# Editing a nanobody against mouse Wdr54

The target is WD repeat-containing protein 54 (Wdr54) from Mus musculus.

Target sequence: MFRRERSIPLRSSAAALSNNLSVLQLPARDLTHFGVVHGPSAQLLSAAPEGVPLAQRQLHVKEGAGVSPPLITQVHWCVLPFRVLLVLTSHRGIQMYESDGSVMVYWHALDSGDASSVQAMFARGIAASVHFICVGTCSGRVLVFDIPAKGPNIVLSEELAGHQTPITDIATERAQGQDGVADMVTADDSGVLCVWRSGPEFTLLTRIPGFGVPCPSVQLWQGIVAAGYGNGQVRLYDASTGALHVQISAHARTISALDLAPEVGKLLSAAEDTFVHIWKLNRNPESGSIEVEHCHGECISDTQVCGARFCDPLGSSFAVTGYDLAEILRFGTV

Starting nanobody, numbered sequentially along the chain: EVQLLESGGGEVQPGGSLRLSCAASGFTFSSYDISWYRQAPGKQREWVSTIRSGGRTNYAESVKGRFTISRDNAKNTLYLQMSSLRAEDTAVYYCAAYPDYWSLSYDYWGQGTLVTVKP

The two are predicted to dock like this:
Amino acid sequence: MFRRERSIPLRSSAAALSNNLSVLQLPARDLTHFGVVHGPSAQLLSAAPEGVPLAQRQLHVKEGAGVSPPLITQVHWCVLPFRVLLVLTSHRGIQMYESDGSVMVYWHALDSGDASSVQAMFARGIAASVHFICVGTCSGRVLVFDIPAKGPNIVLSEELAGHQTPITDIATERAQGQDGVADMVTADDSGVLCVWRSGPEFTLLTRIPGFGVPCPSVQLWQGIVAAGYGNGQVRLYDASTGALHVQISAHARTISALDLAPEVGKLLSAAEDTFVHIWKLNRNPESGSIEVEHCHGECISDTQVCGARFCDPLGSSFAVTGYDLAEILRFGTV
Amino acid sequence: EVQLLESGGGEVQPGGSLRLSCAASGFTFSSYDISWYRQAPGKQREWVSTIRSGGRTNYAESVKGRFTISRDNAKNTLYLQMSSLRAEDTAVYYCAAYPDYWSLSYDYWGQGTLVTVKP
């Protein structure tokens, strides 16, 4: 049973963007870091479990040489085996920072002055996969950056082709993985999903066709692809076969966030219909079928949800951002 | 400059108690989160407990209910009260301080104090 807890004030309201809440969980320190985007700025907050803000910082989109507007699309903590980088995507490119946001260690411009690219460019979709950071682009290409254990020698090592429309979200396998190997799912504005396996080169394992509806948010857990769609559906696919196992009319409007608590297999879905739902995912051990159970529904007092994330690996608390809402809402179990 | 100095280690029988201290200097102690870590011979260093600048405490599952962390900001001192000690608690105990809430690693470490629980 979840109850509303003390909110964390924001300096600016959350922008109306899907996946507009990022979380870095630090249970050994009893802290959570939050990231929220508003226009050209991202607000970073560090807070105690009772919701007391302890520190804050702002990041800004980098000044660019091109014509792209100074708008951030996402911010995300990429946890690698040997370092944590804070990654910011925007219409100007990709900025990577030390985990505290204090020092930019890498910049990749998308607006390189190519005359054929005078249209608005943007990056969107961020995930860590082993020692790689993967970032989506508006062309449907996914950029793979090879991240060294130390120092600034980050290299664009690969570009993945599997999508023809802008990338909306990227997620890596949330279950405890094998060393050196991780599966990753990418999603786009047409609802196409691609499942990749990391390695010396990323390998396309599965392509799941779209059906004309964007997929703003995606998660991958124990070989289950969870996809949230612009029509309010949650769909669960087998990552290895691409077979649709479950289709839920979970929300009345666009799903703007999915998150997963990997230790307990709980999926969170949040939408512009002002609802957050929590689901329990399982596989039938005999048939291999993916099954789902509804656990909790929460109505967020007349706000379109922009972001929602669990604040701990057990899914005992979650946080929510909403359009034109100048606070992060928090919910926890009794 | 910045110093963390542990003391209070020694030999103790199983079931016994010890109180460790960590004296801090060279920084604004009251503003830091401070932790105890321990390292048994041939093992990796493991987290034991943390106390926040605001006084909130957290414990590793292996010591919860047996160890109590506390701080005295007026004396710039961190304490670890250990009770119901077991052989597996034998280790060098370190205190460590985070410089701010954003850090993922400790800036400052002490040299450690040895605790031995005789079998």

All structures and effects on binding described here are computed, and none has been measured.

## The three CDR loops

Round 1 makes the edits A97R, Y98D and P99S in the binder's CDR3, and the variant is as poor by the score as the starting design. The edits introduce two opposite charges and remove an aromatic ring and a rigid proline. Neither design can be placed reliably on the target, so there are no contacts to compare. The starting design remains the parent, meaning the best design so far, on which the next edits are made.

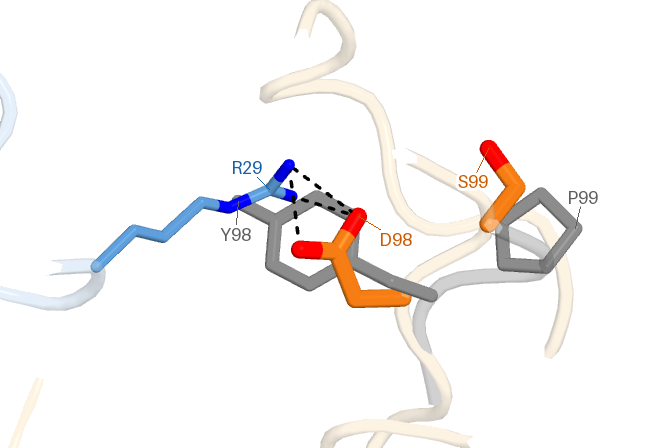
Binder edits Y98D and P99S near target R29, with the old binder laid onto the new pose, old side chains in gray, new ones in orange and the target in blue. Only one of the repeated predictions is pictured each time, with dashes for its possible hydrogen bonds; only those that persist from model to model count as bonds in the text.

Round 2 combines D33Y in CDR1, R56K and N58Y in CDR2, and L104N in CDR3, and predicted affinity stays equally poor. Two small polar side chains become aromatic, one positive residue replaces another, and a hydrophobic leucine becomes an amide. The binder's placement is still uncertain, and the edits are dropped.

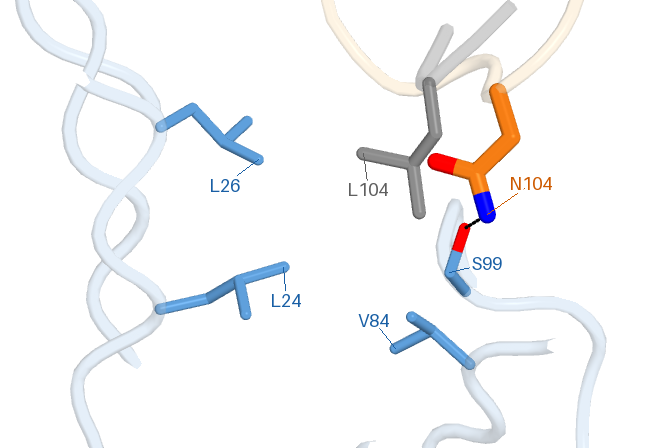
Binder edit L104N with target residues L24, L26, V84 and S99.

Round 3 repeats A97R and P99S, and the result is again no better by the score than the parent. Keeping the binder's Y98 therefore does not rescue the other two edits of round 1. No dependable binding arrangement emerges, and the parent is unchanged.

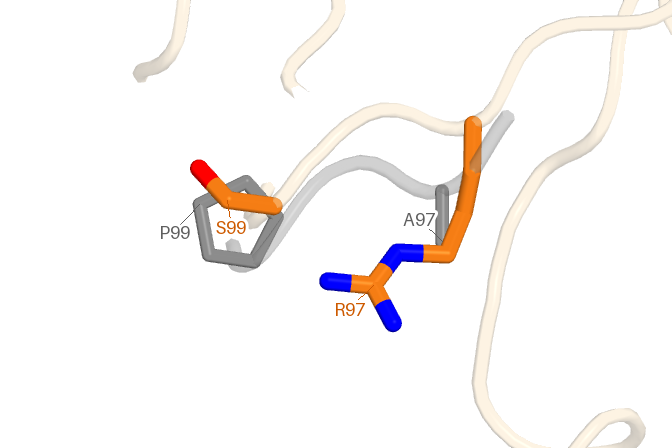
Binder edits A97R and P99S, with no target residue close enough to be drawn.

Round 4 introduces Y32N in CDR1, R56Y in CDR2, and P99S and Y108H in CDR3, and predicted affinity is higher. The complex is too uncertain before and after for contacts to explain the gain. Binder position 56 trades a flexible cation for a neutral aromatic ring, and losing the proline may loosen CDR3, but this round cannot separate the effects. All four edits are carried forward.

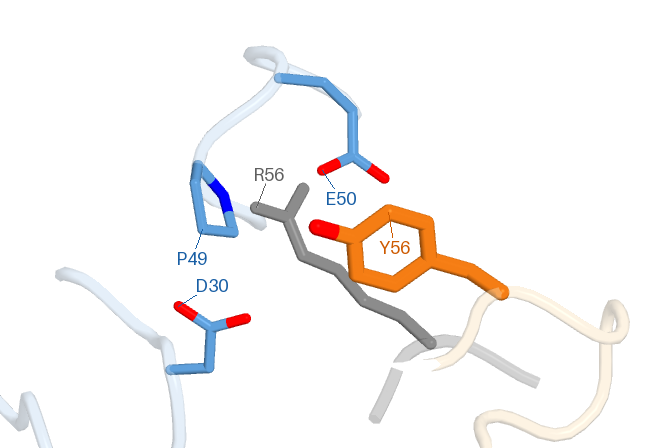
Binder edit R56Y with target residues D30, P49 and E50.

Round 5 adds A97R alone to the new parent, and the two designs are about level by the score. The alanine had no reliable placement relative to the target, and the arginine makes no lasting contact with it. A much larger, charged side chain seems tolerated at this CDR3 position without helping on its own. The edit is not kept.

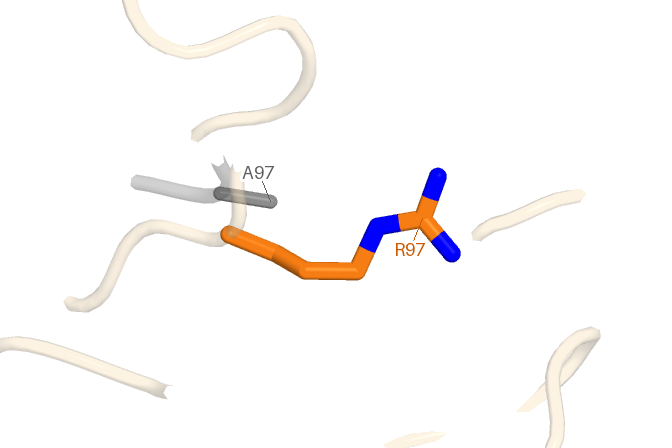
Binder edit A97R, with no target residue near enough to show.

Round 6 pairs Y56K and N58H in CDR2 with Y101Q and W102K in CDR3, giving a variant that is inferior by the score. Neither it nor the parent has contacts that can be trusted. Three aromatic side chains give way to flexible polar or charged ones, so a loss of packing surface is a plausible cause, although no single edit can be blamed. The parent stands.

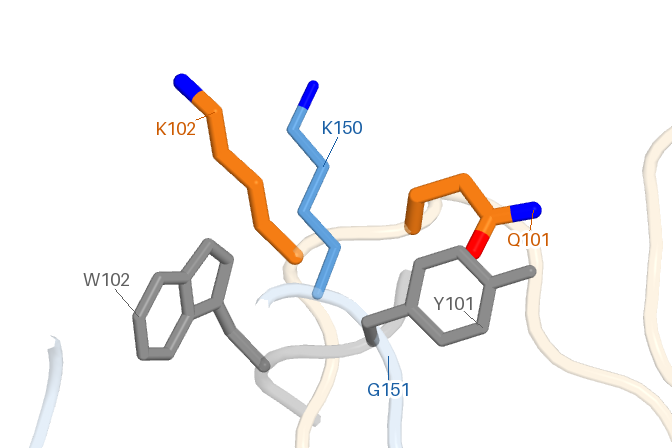
Binder edits W102K and Y101Q with target residues K150 and G151, the old binder laid onto the new pose.

Round 7 makes R52Y in CDR2 together with Y98W, W102S and L104S in CDR3, and predicted affinity is lower. The placement is again too doubtful to supply an explanation. Two hydrophobic CDR3 residues shrink to serine, and CDR2 loses a positive charge. This round and the previous one both remove the binder's W102, which suggests that the tryptophan matters without isolating its effect. These edits are also discarded.

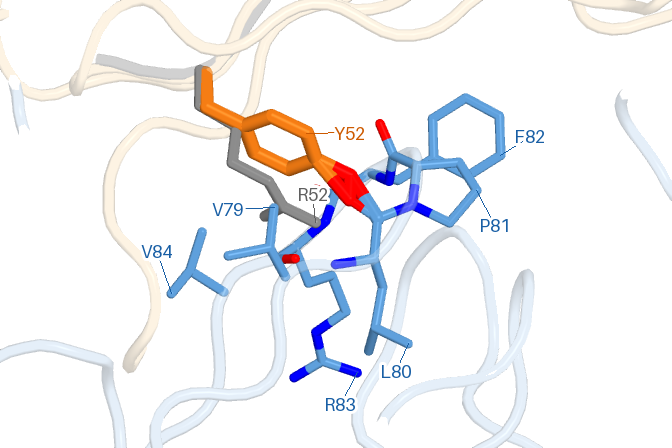
Binder edit R52Y with target residues V79, L80, P81, F82, R83 and V84, the old binder laid onto the new pose.

Round 8 brings N32Y and D33E into CDR1 and A97R, S105E and Y106M into CDR3, and the design is far superior by the score. Unlike the parent, it adopts a defined position on the target, with binder E33 forming a salt bridge to target R29. Glutamate has the same charge as aspartate but is one methylene longer, which may help it reach the arginine.

The binder's Y32, now restored to its starting identity, makes no persistent target contact, and neither do its R97, E105 and M106. The salt bridge is thus the most visible explanation, but the other edits could shape the loops, and the gain belongs to the set. All five pass into the new parent.

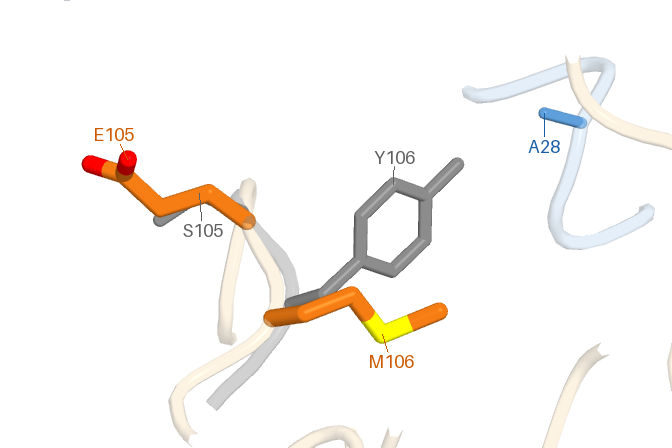
Binder edits Y106M and S105E with target residue A28.

## CDR2 and the surface around target D30 and E50

Round 9 changes CDR2 with G54R and Y56H, leaving predicted affinity about the same. In the parent, binder Y56 lies against target D30 and forms a hydrogen bond with it. Histidine keeps the hydrogen bond but loses the packing, while binder N58 gains a hydrogen bond to the backbone of target P27. These changes may offset each other. Binder position 54 has no stable target contact as either glycine or arginine, and the parent is retained.

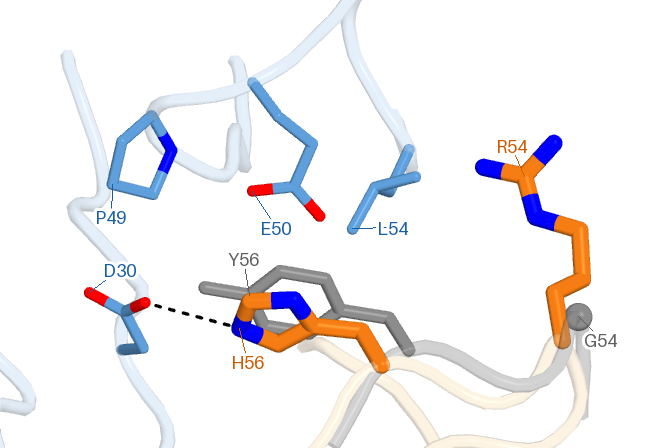
Binder edits Y56H and G54R with target residues D30, P49, E50 and L54.

Round 10 makes the single edit Y56R, a return to the starting residue, and it is inferior by the score. The tyrosine's hydrogen bond and packing with target D30 are replaced by salt bridges to target D30 and E50 and packing against target P49.

A cation looks well matched to this acidic patch, so the contacts alone do not account for the decline. One possibility is that exposed salt bridges repay too little of the cost of desolvating and ordering a long side chain, whereas a flat ring fits more cheaply. Y56 stays in the parent.

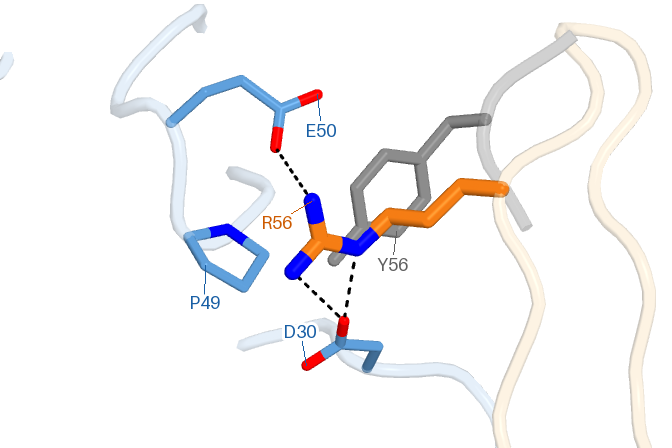
Binder edit Y56R with target residues D30, P49 and E50.

Round 11 joins S35N in CDR1 to T50H and Y56H in CDR2, and the variant is roughly equal to the parent by the score. Binder T50 only grazes target A28, whereas H50 rests against target D30. Binder H56 gives up the tyrosine's contacts with that aspartate and just brushes target E50, and binder W47 no longer packs against target A28. Binder position 35 makes no consistent contact in either form.

Gains and losses may cancel here. The result also suggests that the hydrogen bond from binder position 56 to target D30 is dispensable in this combination. None of the edits is kept.

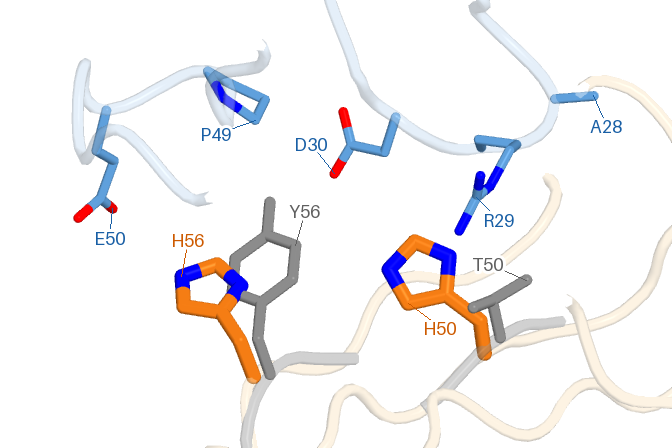
Binder edits Y56H and T50H with target residues A28, R29, D30, P49 and E50.

Round 12 combines T50H and G54S in CDR2 with H108V in CDR3, and predicted affinity is higher than the parent's. With binder Y56 still present, H50 packs against target R29, replacing the threonine's marginal contact with target A28. Binder S54 lightly touches target E50, where the glycine had no regular contact, and binder position 108 has no steady partner on the target before or after.

An imidazole ring offers more flat surface to an arginine than threonine does, which may underlie the improvement. However, T50H is not tested alone, and it brought no net gain with the other edits of round 11. The three edits are carried forward together.

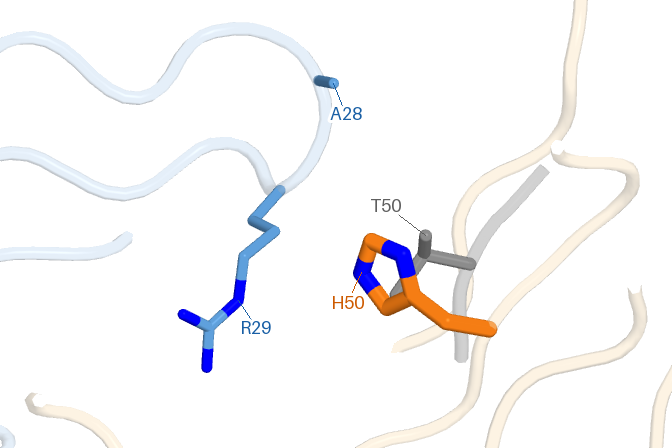
Binder edit T50H with target residues A28 and R29.

## CDR3 position 98 and target R29

Round 13 makes I34M in CDR1 and Y98W in CDR3, and predicted affinity is essentially unchanged. Binder W98 lies against target R29 as Y98 did, and neither residue at binder position 34 engages the target steadily. Either aromatic ring appears able to cover the arginine, with no evident benefit from the larger one. The parent is kept.

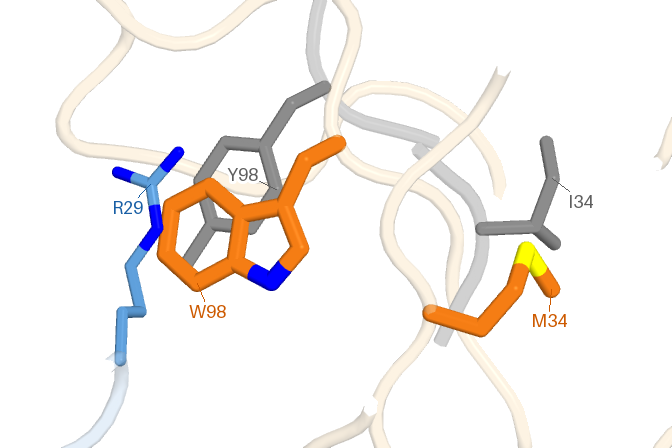
Binder edits Y98W and I34M with target residue R29.

Round 14 makes Y98Q alone, and the design is far inferior by the score. The glutamine forms a hydrogen bond to target R29 in place of the tyrosine's packing, and other contacts with that arginine disappear: the salt bridge from binder E33, the packing of binder H50, and the hydrogen bond from binder R52 to its backbone. Binder W47 and H50 now press against target D30, with H50 also hydrogen bonding to it, but these contacts do not make up the loss.

Since tryptophan is tolerated and glutamine is not, an aromatic face at binder position 98 probably holds target R29 where its other partners can reach it. The edit is rejected.

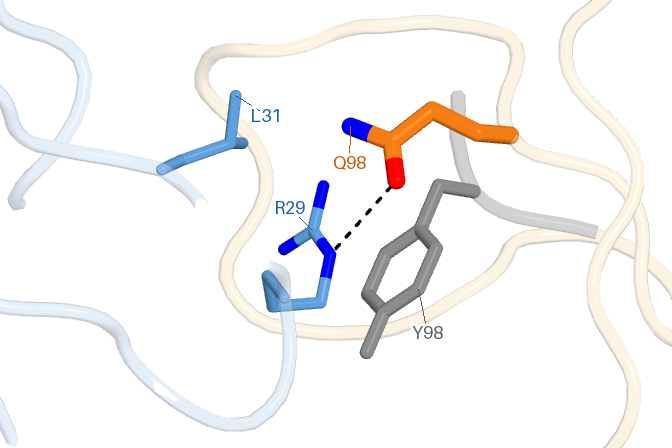
Binder edit Y98Q with target residues R29 and L31.

## The whole interface

The best design is that of round 12, whose predicted affinity is far higher than that of the starting nanobody. It carries D33E, T50H, G54S, R56Y, A97R, P99S, S105E, Y106M and Y108V, and its interface is modelled with moderate confidence.

Final sequence: EVQLLESGGGEVQPGGSLRLSCAASGFTFSSYEISWYRQAPGKQREWVSHIRSSGYTNYAESVKGRFTISRDNAKNTLYLQMSSLRAEDTAVYYCARYSDYWSLEMDVWGQGTLVTVKP

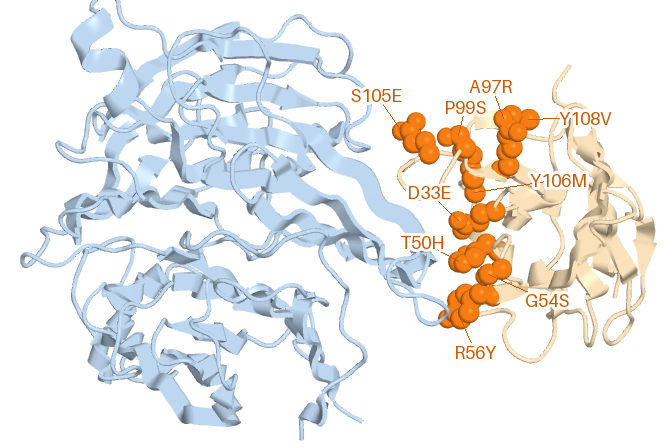
The final complex, with the target in pale blue, the binder in pale orange and the side chains that differ from the start as orange spheres.

The predictions favor a binder that surrounds target R29. In the best design, binder E33 supplies a salt bridge, the rings of binder H50 and Y98 supply packing, and the backbone of binder S103 adds a hydrogen bond. The need for an aromatic residue at position 98 is the best supported, while glutamate at 33 and histidine at 50 were favored only within groups of edits.

At the neighboring acidic patch, binder R52 forms a salt bridge with target E50 and hydrogen bonds to the backbone of target R29 and D30. Binder Y56 packs against target D30 and E50 and hydrogen bonds to the former. A largely neutral ring appears to suit this position, with histidine tolerated in the combinations tried.

CDR3 also provides hydrophobic contacts through residues present from the start. Binder Y101 meets target L54, and binder L104 sits against target L26, V84 and S99. Binder W102 is surrounded by target H33, L44, L45, A55, Q56, R57 and D100. None of these three was edited alone, but no variant that made them small or polar improved.

The predictions therefore favor keeping large hydrophobic side chains at binder positions 101, 102 and 104, along with E33, H50, R52 and rings at 56 and 98. They disfavor arginine at 56 and glutamine at 98, both of which trade aromatic packing for new polar contacts and lower the predicted affinity.